The target is a bacterial RNA-binding protein, possibly one domain of a longer chain: MRDVPIDGEMIRLGQFLKLADLIDTGGEAKWRIGAGEVRVNGEVEDRRGRQLFPGDVVSLGDAAARVA

The starting binder is a nanobody, with each chain numbered sequentially from its first residue: QVQLVESGGGLVQAGGTLKLSCAASGSISSIVAMAWYRQAPGKQRELVASINFFGNINYADSVKGRFTISKDNAENTLYLRMNSLKPEDTAVYYCKALVFERGDFYDYWGQGTQVTVSS

A model of the two together, with the target as the first chain:
Amino acid sequence: MRDVPIDGEMIRLGQFLKLADLIDTGGEAKWRIGAGEVRVNGEVEDRRGRQLFPGDVVSLGDAAARVA
Amino acid sequence: QVQLVESGGGLVQAGGTLKLSCAASGSISSIVAMAWYRQAPGKQRELVASINFFGNINYADSVKGRFTISKDNAENTLYLRMNSLKPEDTAVYYCKALVFERGDFYDYWGQGTQVTVSS
């Protein structure tokens, strides 16, 4: 599982999906999250603005990344 | 293989306090997050609080300010301190560990511990 560094103490879920190369565009984030395909720490997350902190694990299908 | 054993549940009056423990054993170095869930009769299991590998914590809105999650890494034990308990907090409380092992995620659950809050 890849550790993906962020610039600050927090990143929003939609931004992290793009930063971690789990999606190609920000528009993709909205429909993937809305479809229930994205999990944070094993829980389905339906908010693109969900705040993520270092140590949080985001998964989409078989791919995953940890905020670092 | 992670084993989780909860304890500390019981009967308490509204306004009271309980402290739940979850002892983790086995392949604990592969745990990437731990959490407390609860399930009331006739309801779906819901997340109460979680703590990730770096110690960052998330709470359900319904318990913010009343419940505190913590972890003792030396004893590999997860805690939930529950203050200002309400009858609505009555549920079986489960410990969960999210494990990343051999390229996959696995959930491990404890057996649960009953919390009953009387009015």

Every structure and every binding effect discussed here is computed by a model, and none of it has been measured in an experiment.

## F54D/F100W, in CDR2 and CDR3

Start with two aromatic residues on the binder. F54, in CDR2, packs against the target's P54 and G55, while F100, in CDR3, rests on the target's M1. Which direction does predicted binding move with F54D/F100W? Nowhere; it stays about flat, and the starting design remains the parent. D54 still touches P54 and G55 and adds a hydrogen bond to the backbone of G55, while W100 reaches A64 as well as M1. Those extra contacts bring no predicted gain, and the contacts alone don't tell us why.

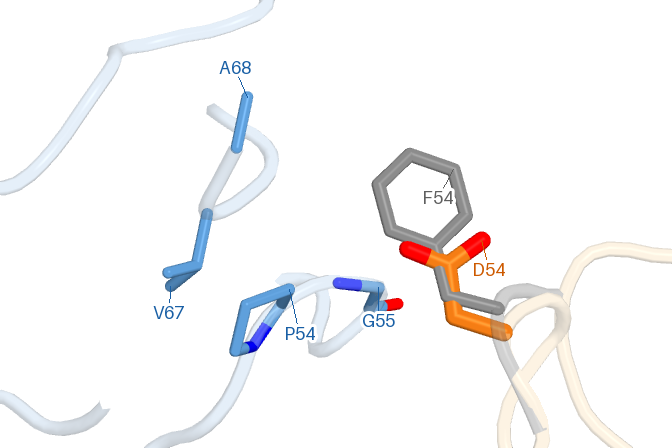
With the old side chain in gray, the new one in orange and the target in blue, F54D is shown beside target residues P54 and G55. The close-ups each come from a single predicted structure, whose polar contacts are dashed; the text counts only contacts that most of the models share.

## N52A, in CDR2

Now look at the binder's N52. It hydrogen-bonds to the backbone of the target's P54 and to D56, and it packs on G55. Is the N52A variant predicted to be worse at binding the target than the parent? Yes, it is far worse, and the parent is kept. The model no longer finds a dependable placement for the complex. Alanine has no polar group in its side chain, so the likely reason is that both hydrogen bonds disappear with nothing to replace them.

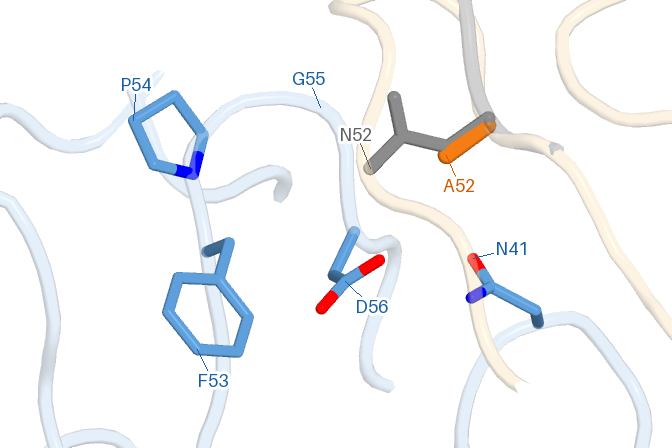
N52A, laid onto the earlier design's pose, near target residues P54, G55 and D56.

## L98S, in CDR3

What about a greasy residue in CDR3? The binder's L98 packs on the target's N41 and G42. Is the L98S variant worth pursuing for binding? No, it is predicted to bind worse, and the parent stays in place. S98 has no reliably modelled contacts. Serine is smaller and more polar than leucine, so it probably offers too little nonpolar surface to cover this patch.

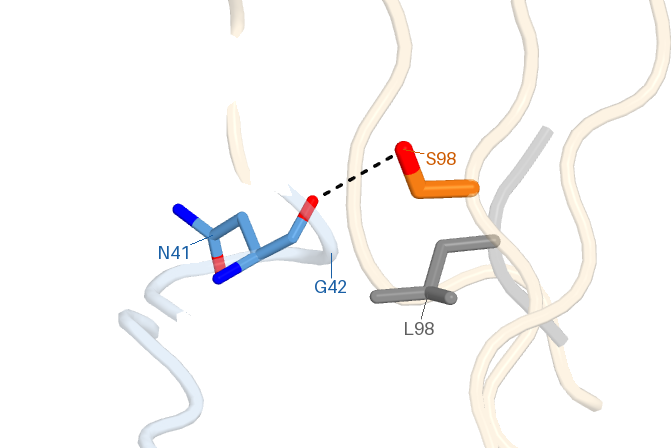
L98S beside target residues N41 and G42.

## K96D/F100V, in CDR3

Two CDR3 positions change together here. The binder's K96 only grazes the target's N41, G42 and E43, and F100 packs on M1. Could K96D/F100V give the binder a tighter hold on the target? No, the predicted hold is much looser, and the parent is unchanged. Neither new residue settles into a trustworthy pose. One plausible reason is charge: D96 puts a negative group where a positive one sat near the acidic E43. But F100V also removes an aromatic ring, and this pair cannot tell us which change matters more.

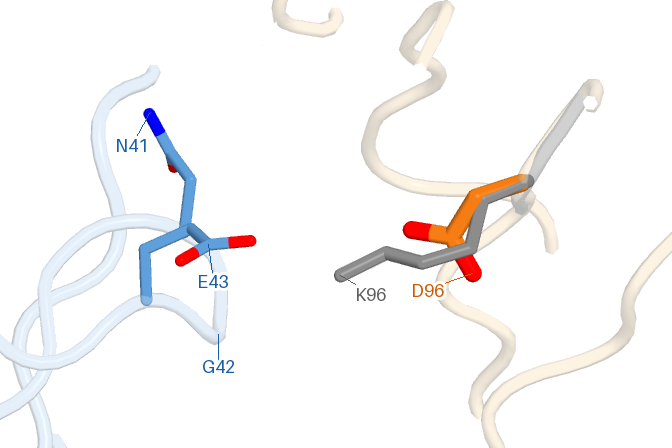
K96D, laid onto the earlier design's pose, near target residues N41, G42 and E43.

## N56M/F100S, in CDR2 and CDR3

The binder's N56 packs on the target's F53 and hydrogen-bonds to the backbone of P54. F100 is still on M1. Does N56M/F100S cost us anything in predicted binding to the target? Yes, a great deal of binding is lost, and the parent carries on. The model places neither M56 nor S100 with confidence. Methionine cannot replace asparagine's side-chain hydrogen bond, and serine lacks phenylalanine's nonpolar bulk. Either loss could contribute, and the variant does not separate them.

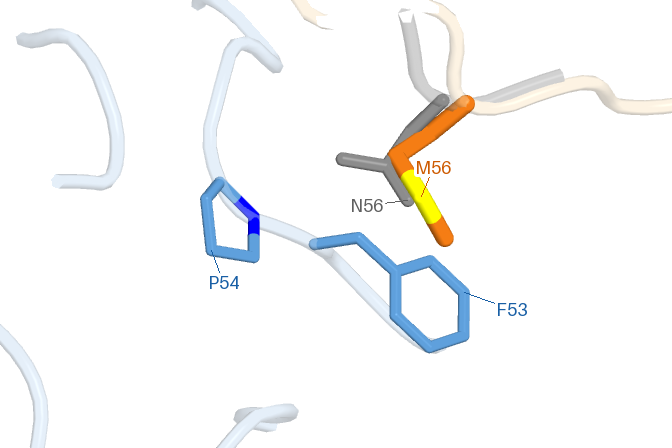
N56M beside target residues F53 and P54.

## F100K, in CDR3

Suppose F100 changes alone. Its partner in the parent is the target's M1. As we work through this panel, does F100K make the binder stick better to the target? No, the model expects binding to become much worse, so the parent is retained. K100 has no dependable contact with the target. This time the effect belongs to position 100 itself. Lysine is long enough to reach, but its charged end is probably a poor substitute for an aromatic ring against a nonpolar methionine.

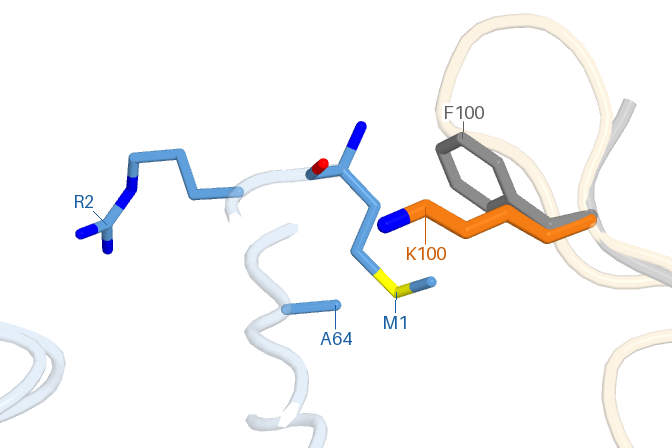
F100K, laid onto the earlier design's pose, near target residues M1 and A64.

## V32W, in CDR1

The binder's V32 is a small nonpolar residue that packs on the target's V57. Which direction does predicted binding move with V32W? Sharply downward, and the parent remains. The modelled complex loses its reliable pose. Tryptophan is nonpolar enough for a valine partner, so polarity is an unlikely culprit. Its much greater size is the likelier problem.

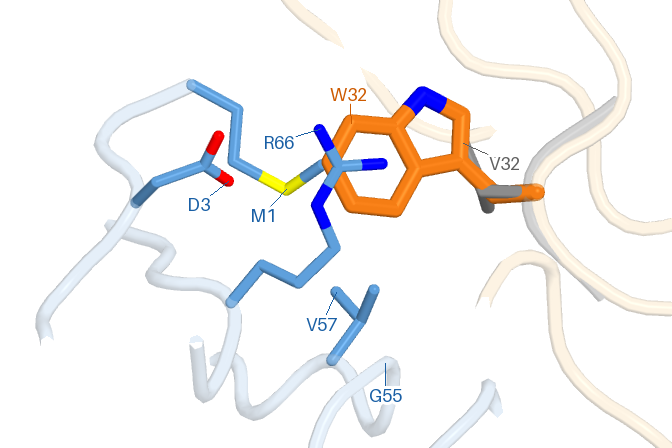
V32W, laid onto the earlier design's pose, near target residues M1, V57 and R66.

## F105L, in CDR3

The binder's F105 has a wide reach, packing on the target's M1, V57, S59 and A64. Is the F105L variant predicted to be worse at binding the target than the parent? No, it is better, and F105L becomes part of the new parent. Yet L105 packs only on V57. Fewer contacts come with a better prediction, so counting neighbors does not explain this result. Perhaps the smaller leucine simply suits the site better.

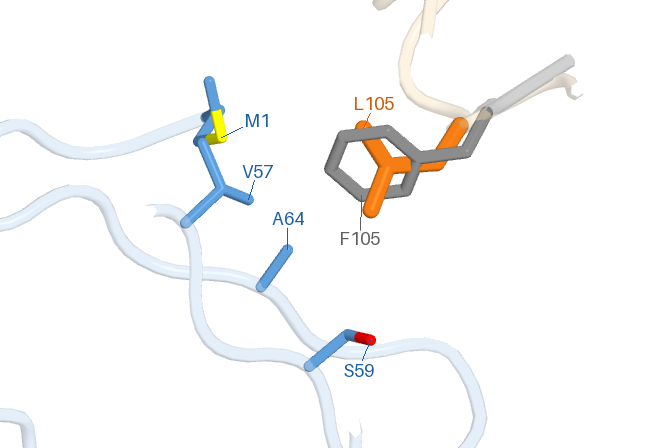
F105L beside target residues M1, V57, S59 and A64.

## F54M/L105F, in CDR2 and CDR3

Next, position 105 returns to phenylalanine while position 54 changes too. In the parent, the binder's F54 packs on the target's P54 and G55, and L105 packs on V57. Is the F54M/L105F variant worth pursuing for binding? No, it is predicted to bind worse, and the parent keeps L105. M54 holds the same two neighbors, while F105 regains M1 and A64 alongside V57. The result agrees with the previous preference for leucine at 105, though F54M may also contribute.

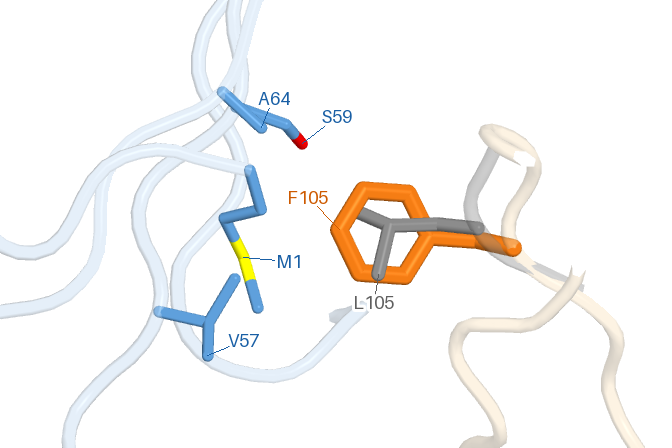
L105F beside target residues M1, V57, S59 and A64.

## N52K/F53D, in CDR2

Back to N52, with its hydrogen bonds to the target's P54 backbone and D56 and its packing on G55. Its neighbor F53 makes only slight contact with G55 and R66. Could N52K/F53D give the binder a tighter hold on the target? No, the predicted hold is far looser, and the parent stands. Neither new side chain has a credible pose. Lysine could in principle attract the acidic D56, but it is longer than asparagine and probably cannot stand in for its compact set of contacts. The share owed to F53D is unknown.

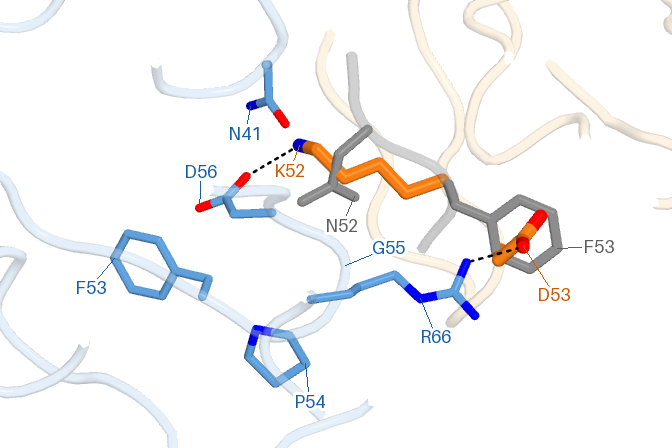
N52K and F53D near target residues P54, G55, D56 and R66.

## V32L, in CDR1

If tryptophan is one extreme at position 32, what about a modest step up in size? The parent's V32 packs on the target's V57. Does V32L cost us anything in predicted binding to the target? No real cost; binding holds about level, and the parent keeps valine. L32 still packs on V57, and the binder's L98 now touches V57 too. Leucine is nonpolar and only slightly larger than valine, which probably explains why it is tolerated.

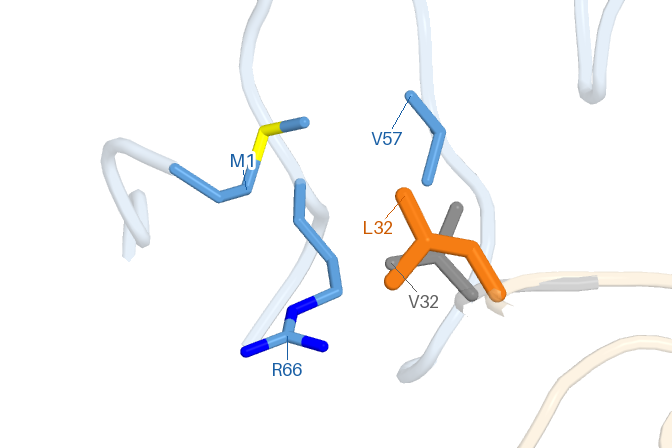
V32L beside target residues M1, V57 and R66.

## F53M, in CDR2

The binder's F53 lies at the edge of the interface, lightly touching the target's G55 and R66. Does F53M make the binder stick better to the target? No, predicted binding stays roughly where it was, and the parent does not change. M53 makes only faint contact with R66. With so little contact before or after, a small effect is unsurprising.

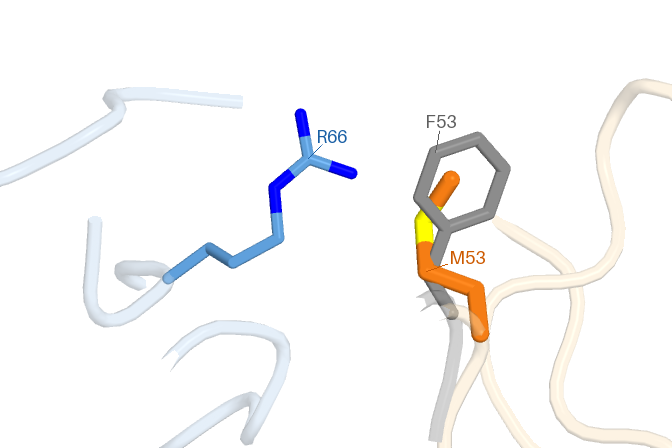
F53M beside target residue R66.

## N56Y/F100W, in CDR2 and CDR3

Two positions we have met now take larger aromatic residues. In the current parent, the binder's N56 packs on the target's F53, and F100 packs on M1. Which direction does predicted binding move with N56Y/F100W? Upward, and both mutations enter the new parent. Y56 packs on F53 and P54, while W100 stays on M1. Tyrosine's ring likely suits the nonpolar F53 and P54, but the two mutations arrive together, so neither can claim the gain.

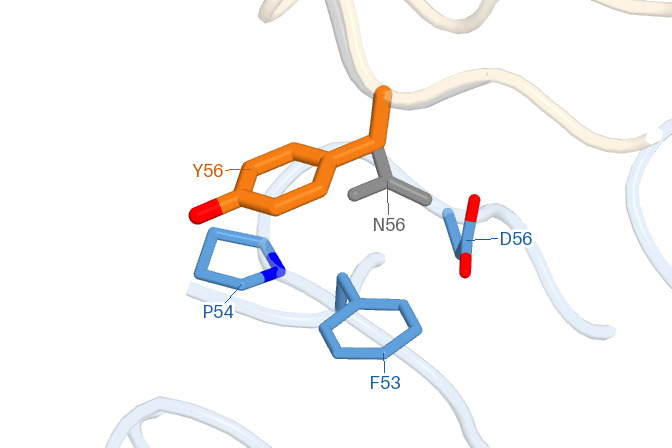
N56Y beside target residues F53, P54 and D56.

## N52R/W100Y, in CDR2 and CDR3

N52 still bonds to the target's P54 backbone and D56 and packs on G55, while the parent's W100 sits on M1. Is the N52R/W100Y variant predicted to be worse at binding the target than the parent? Yes, far worse, and the parent is kept. Confidence in the pose collapses for both residues. As with lysine, arginine's positive charge does not rescue position 52, probably because its side chain is much bulkier than asparagine's. W100Y may add to the loss.

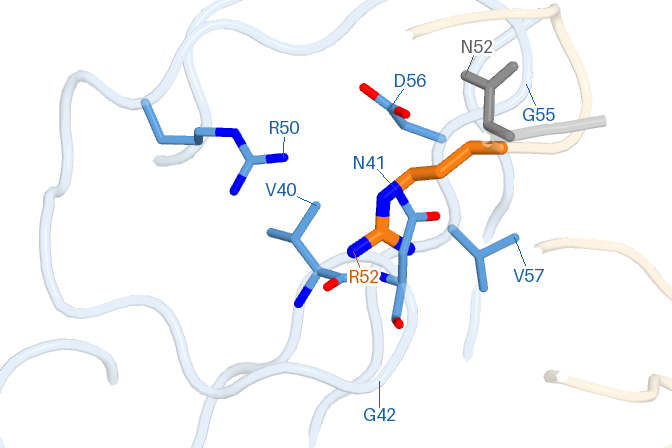
N52R, laid onto the earlier design's pose, near target residues G55, D56 and V57.

## L105N, in CDR3

In the present parent, the binder's L105 packs on the target's V57 and A64. Is the L105N variant worth pursuing for binding? No, it is predicted to bind far worse, and leucine stays in the parent. N105 only brushes S59 and A64 and loses V57, even though W100 picks up contact with A64. Asparagine is close to leucine in size but polar, so the mismatch with nonpolar V57 is the likely reason.

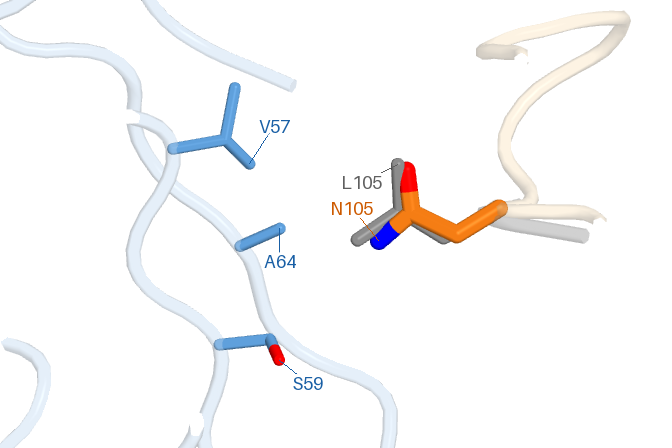
L105N beside target residues V57, S59 and A64.

## I28T/F54L, in CDR1 and CDR2

The binder's I28 has no steady contact with the target, whereas F54 packs on P54 and G55. Could I28T/F54L give the binder a tighter hold on the target? Yes, a tighter hold is predicted, and both mutations join the parent. T28 still has no steady contact, and L54 keeps the same two neighbors. The binder's F53 now packs on G55 and R66. Leucine evidently retains enough nonpolar surface for P54, but the contacts do not reveal which mutation drives the gain.

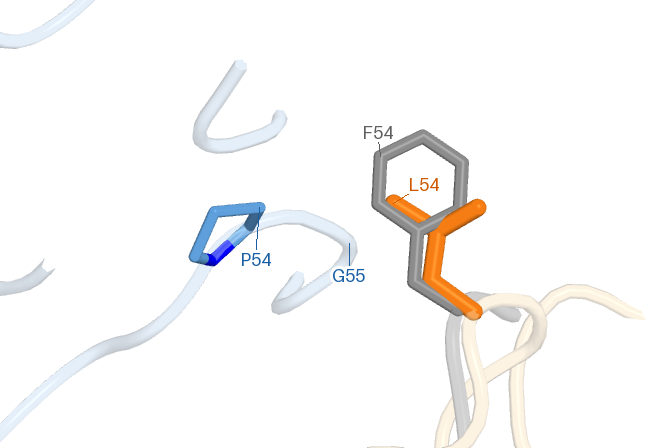
F54L beside target residues P54 and G55.

## F53A, in CDR2

So F53 now packs on the target's G55 and R66. Does removing most of that side chain, with F53A, cost us anything in predicted binding? No, it gains binding, and A53 enters the new parent. A53 makes no steady contact with the target. Here the contact list points the wrong way: it shows only what is lost. One possibility is that a large nonpolar ring was never well matched to the charged R66.

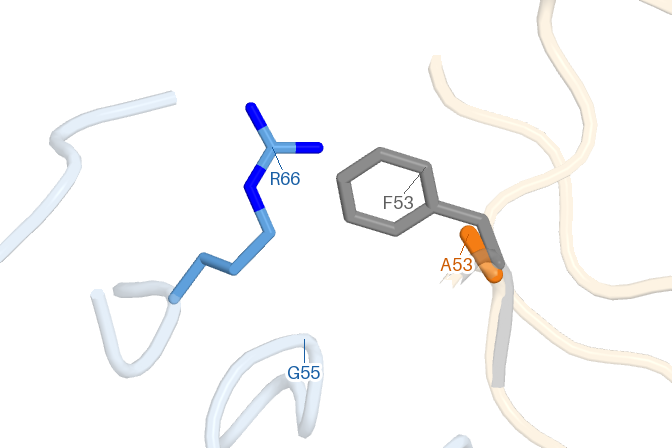
F53A beside target residues G55 and R66.

## Y56E/L98F, in CDR2 and CDR3

In this parent, the binder's Y56 hydrogen-bonds to the target's E9 and packs on F53 and P54. L98 packs on N41 and G42. Does Y56E/L98F make the binder stick better to the target? No, the model expects much worse binding, and the parent survives. E56 keeps only F53, F98 keeps N41 and G42, and the binder's L105 loses V57. Placing a glutamate near the acidic E9 probably brings repulsion, but L98F could also be involved.

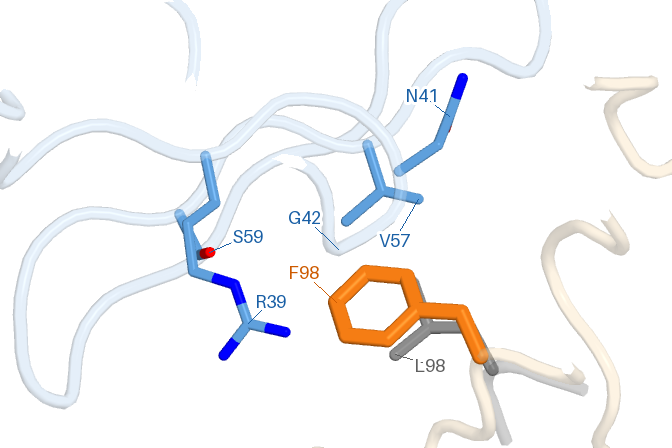
L98F beside target residues N41, G42, V57 and S59.

## The design we end with

The overall best is the parent left standing, which carries I28T, F53A, F54L, N56Y, F100W and F105L. Its binding is predicted to be far better than the starting design's, with a confidently modelled interface: QVQLVESGGGLVQAGGTLKLSCAASGSTSSIVAMAWYRQAPGKQRELVASINALGYINYADSVKGRFTISKDNAENTLYLRMNSLKPEDTAVYYCKALVWERGDLYDYWGQGTQVTVSS

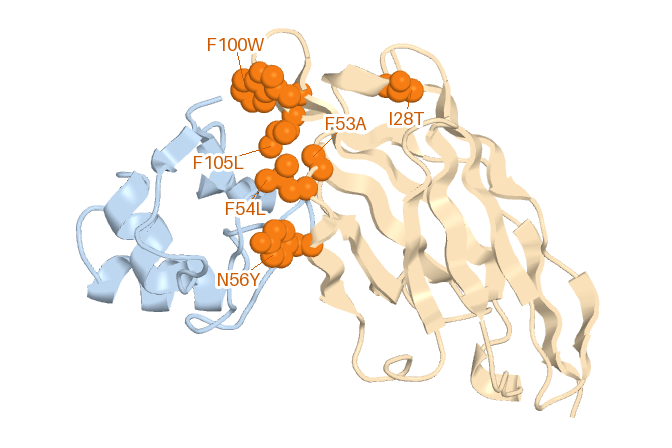
The whole final complex, with the target in pale blue, the binder in pale orange and the side chains that differ from the start as orange spheres.

## What does this target want from a binder?

The predictions favor a compact polar anchor at binder position 52. Asparagine serves the target's P54 backbone and D56, and alanine fails there alone; lysine and arginine also fail, though in combinations.

Around that anchor, they favor nonpolar side chains of the right size. Position 32 suits valine or leucine against V57, but not tryptophan. Position 105 favors leucine over phenylalanine, and asparagine does badly. Position 98 favors leucine over serine near N41 and G42; phenylalanine is doubtful, having been tried only alongside Y56E.

At position 100, an aromatic residue looks best against M1. Lysine fails alone, valine and serine fail in pairs, and tryptophan appears in the final design. Tyrosine at 56 seems well suited to E9, F53 and P54, while an acidic residue there looks risky. Leucine at 54 works beside P54 and G55, though its own contribution was never isolated.

Position 53 needs no large side chain: alanine is predicted to beat phenylalanine. The binder's A33 and Y37 also touch N41 and E43, but neither was varied, so their importance remains open. Above all, more contacts do not always mean a better prediction; the fit and chemistry of each one matter too.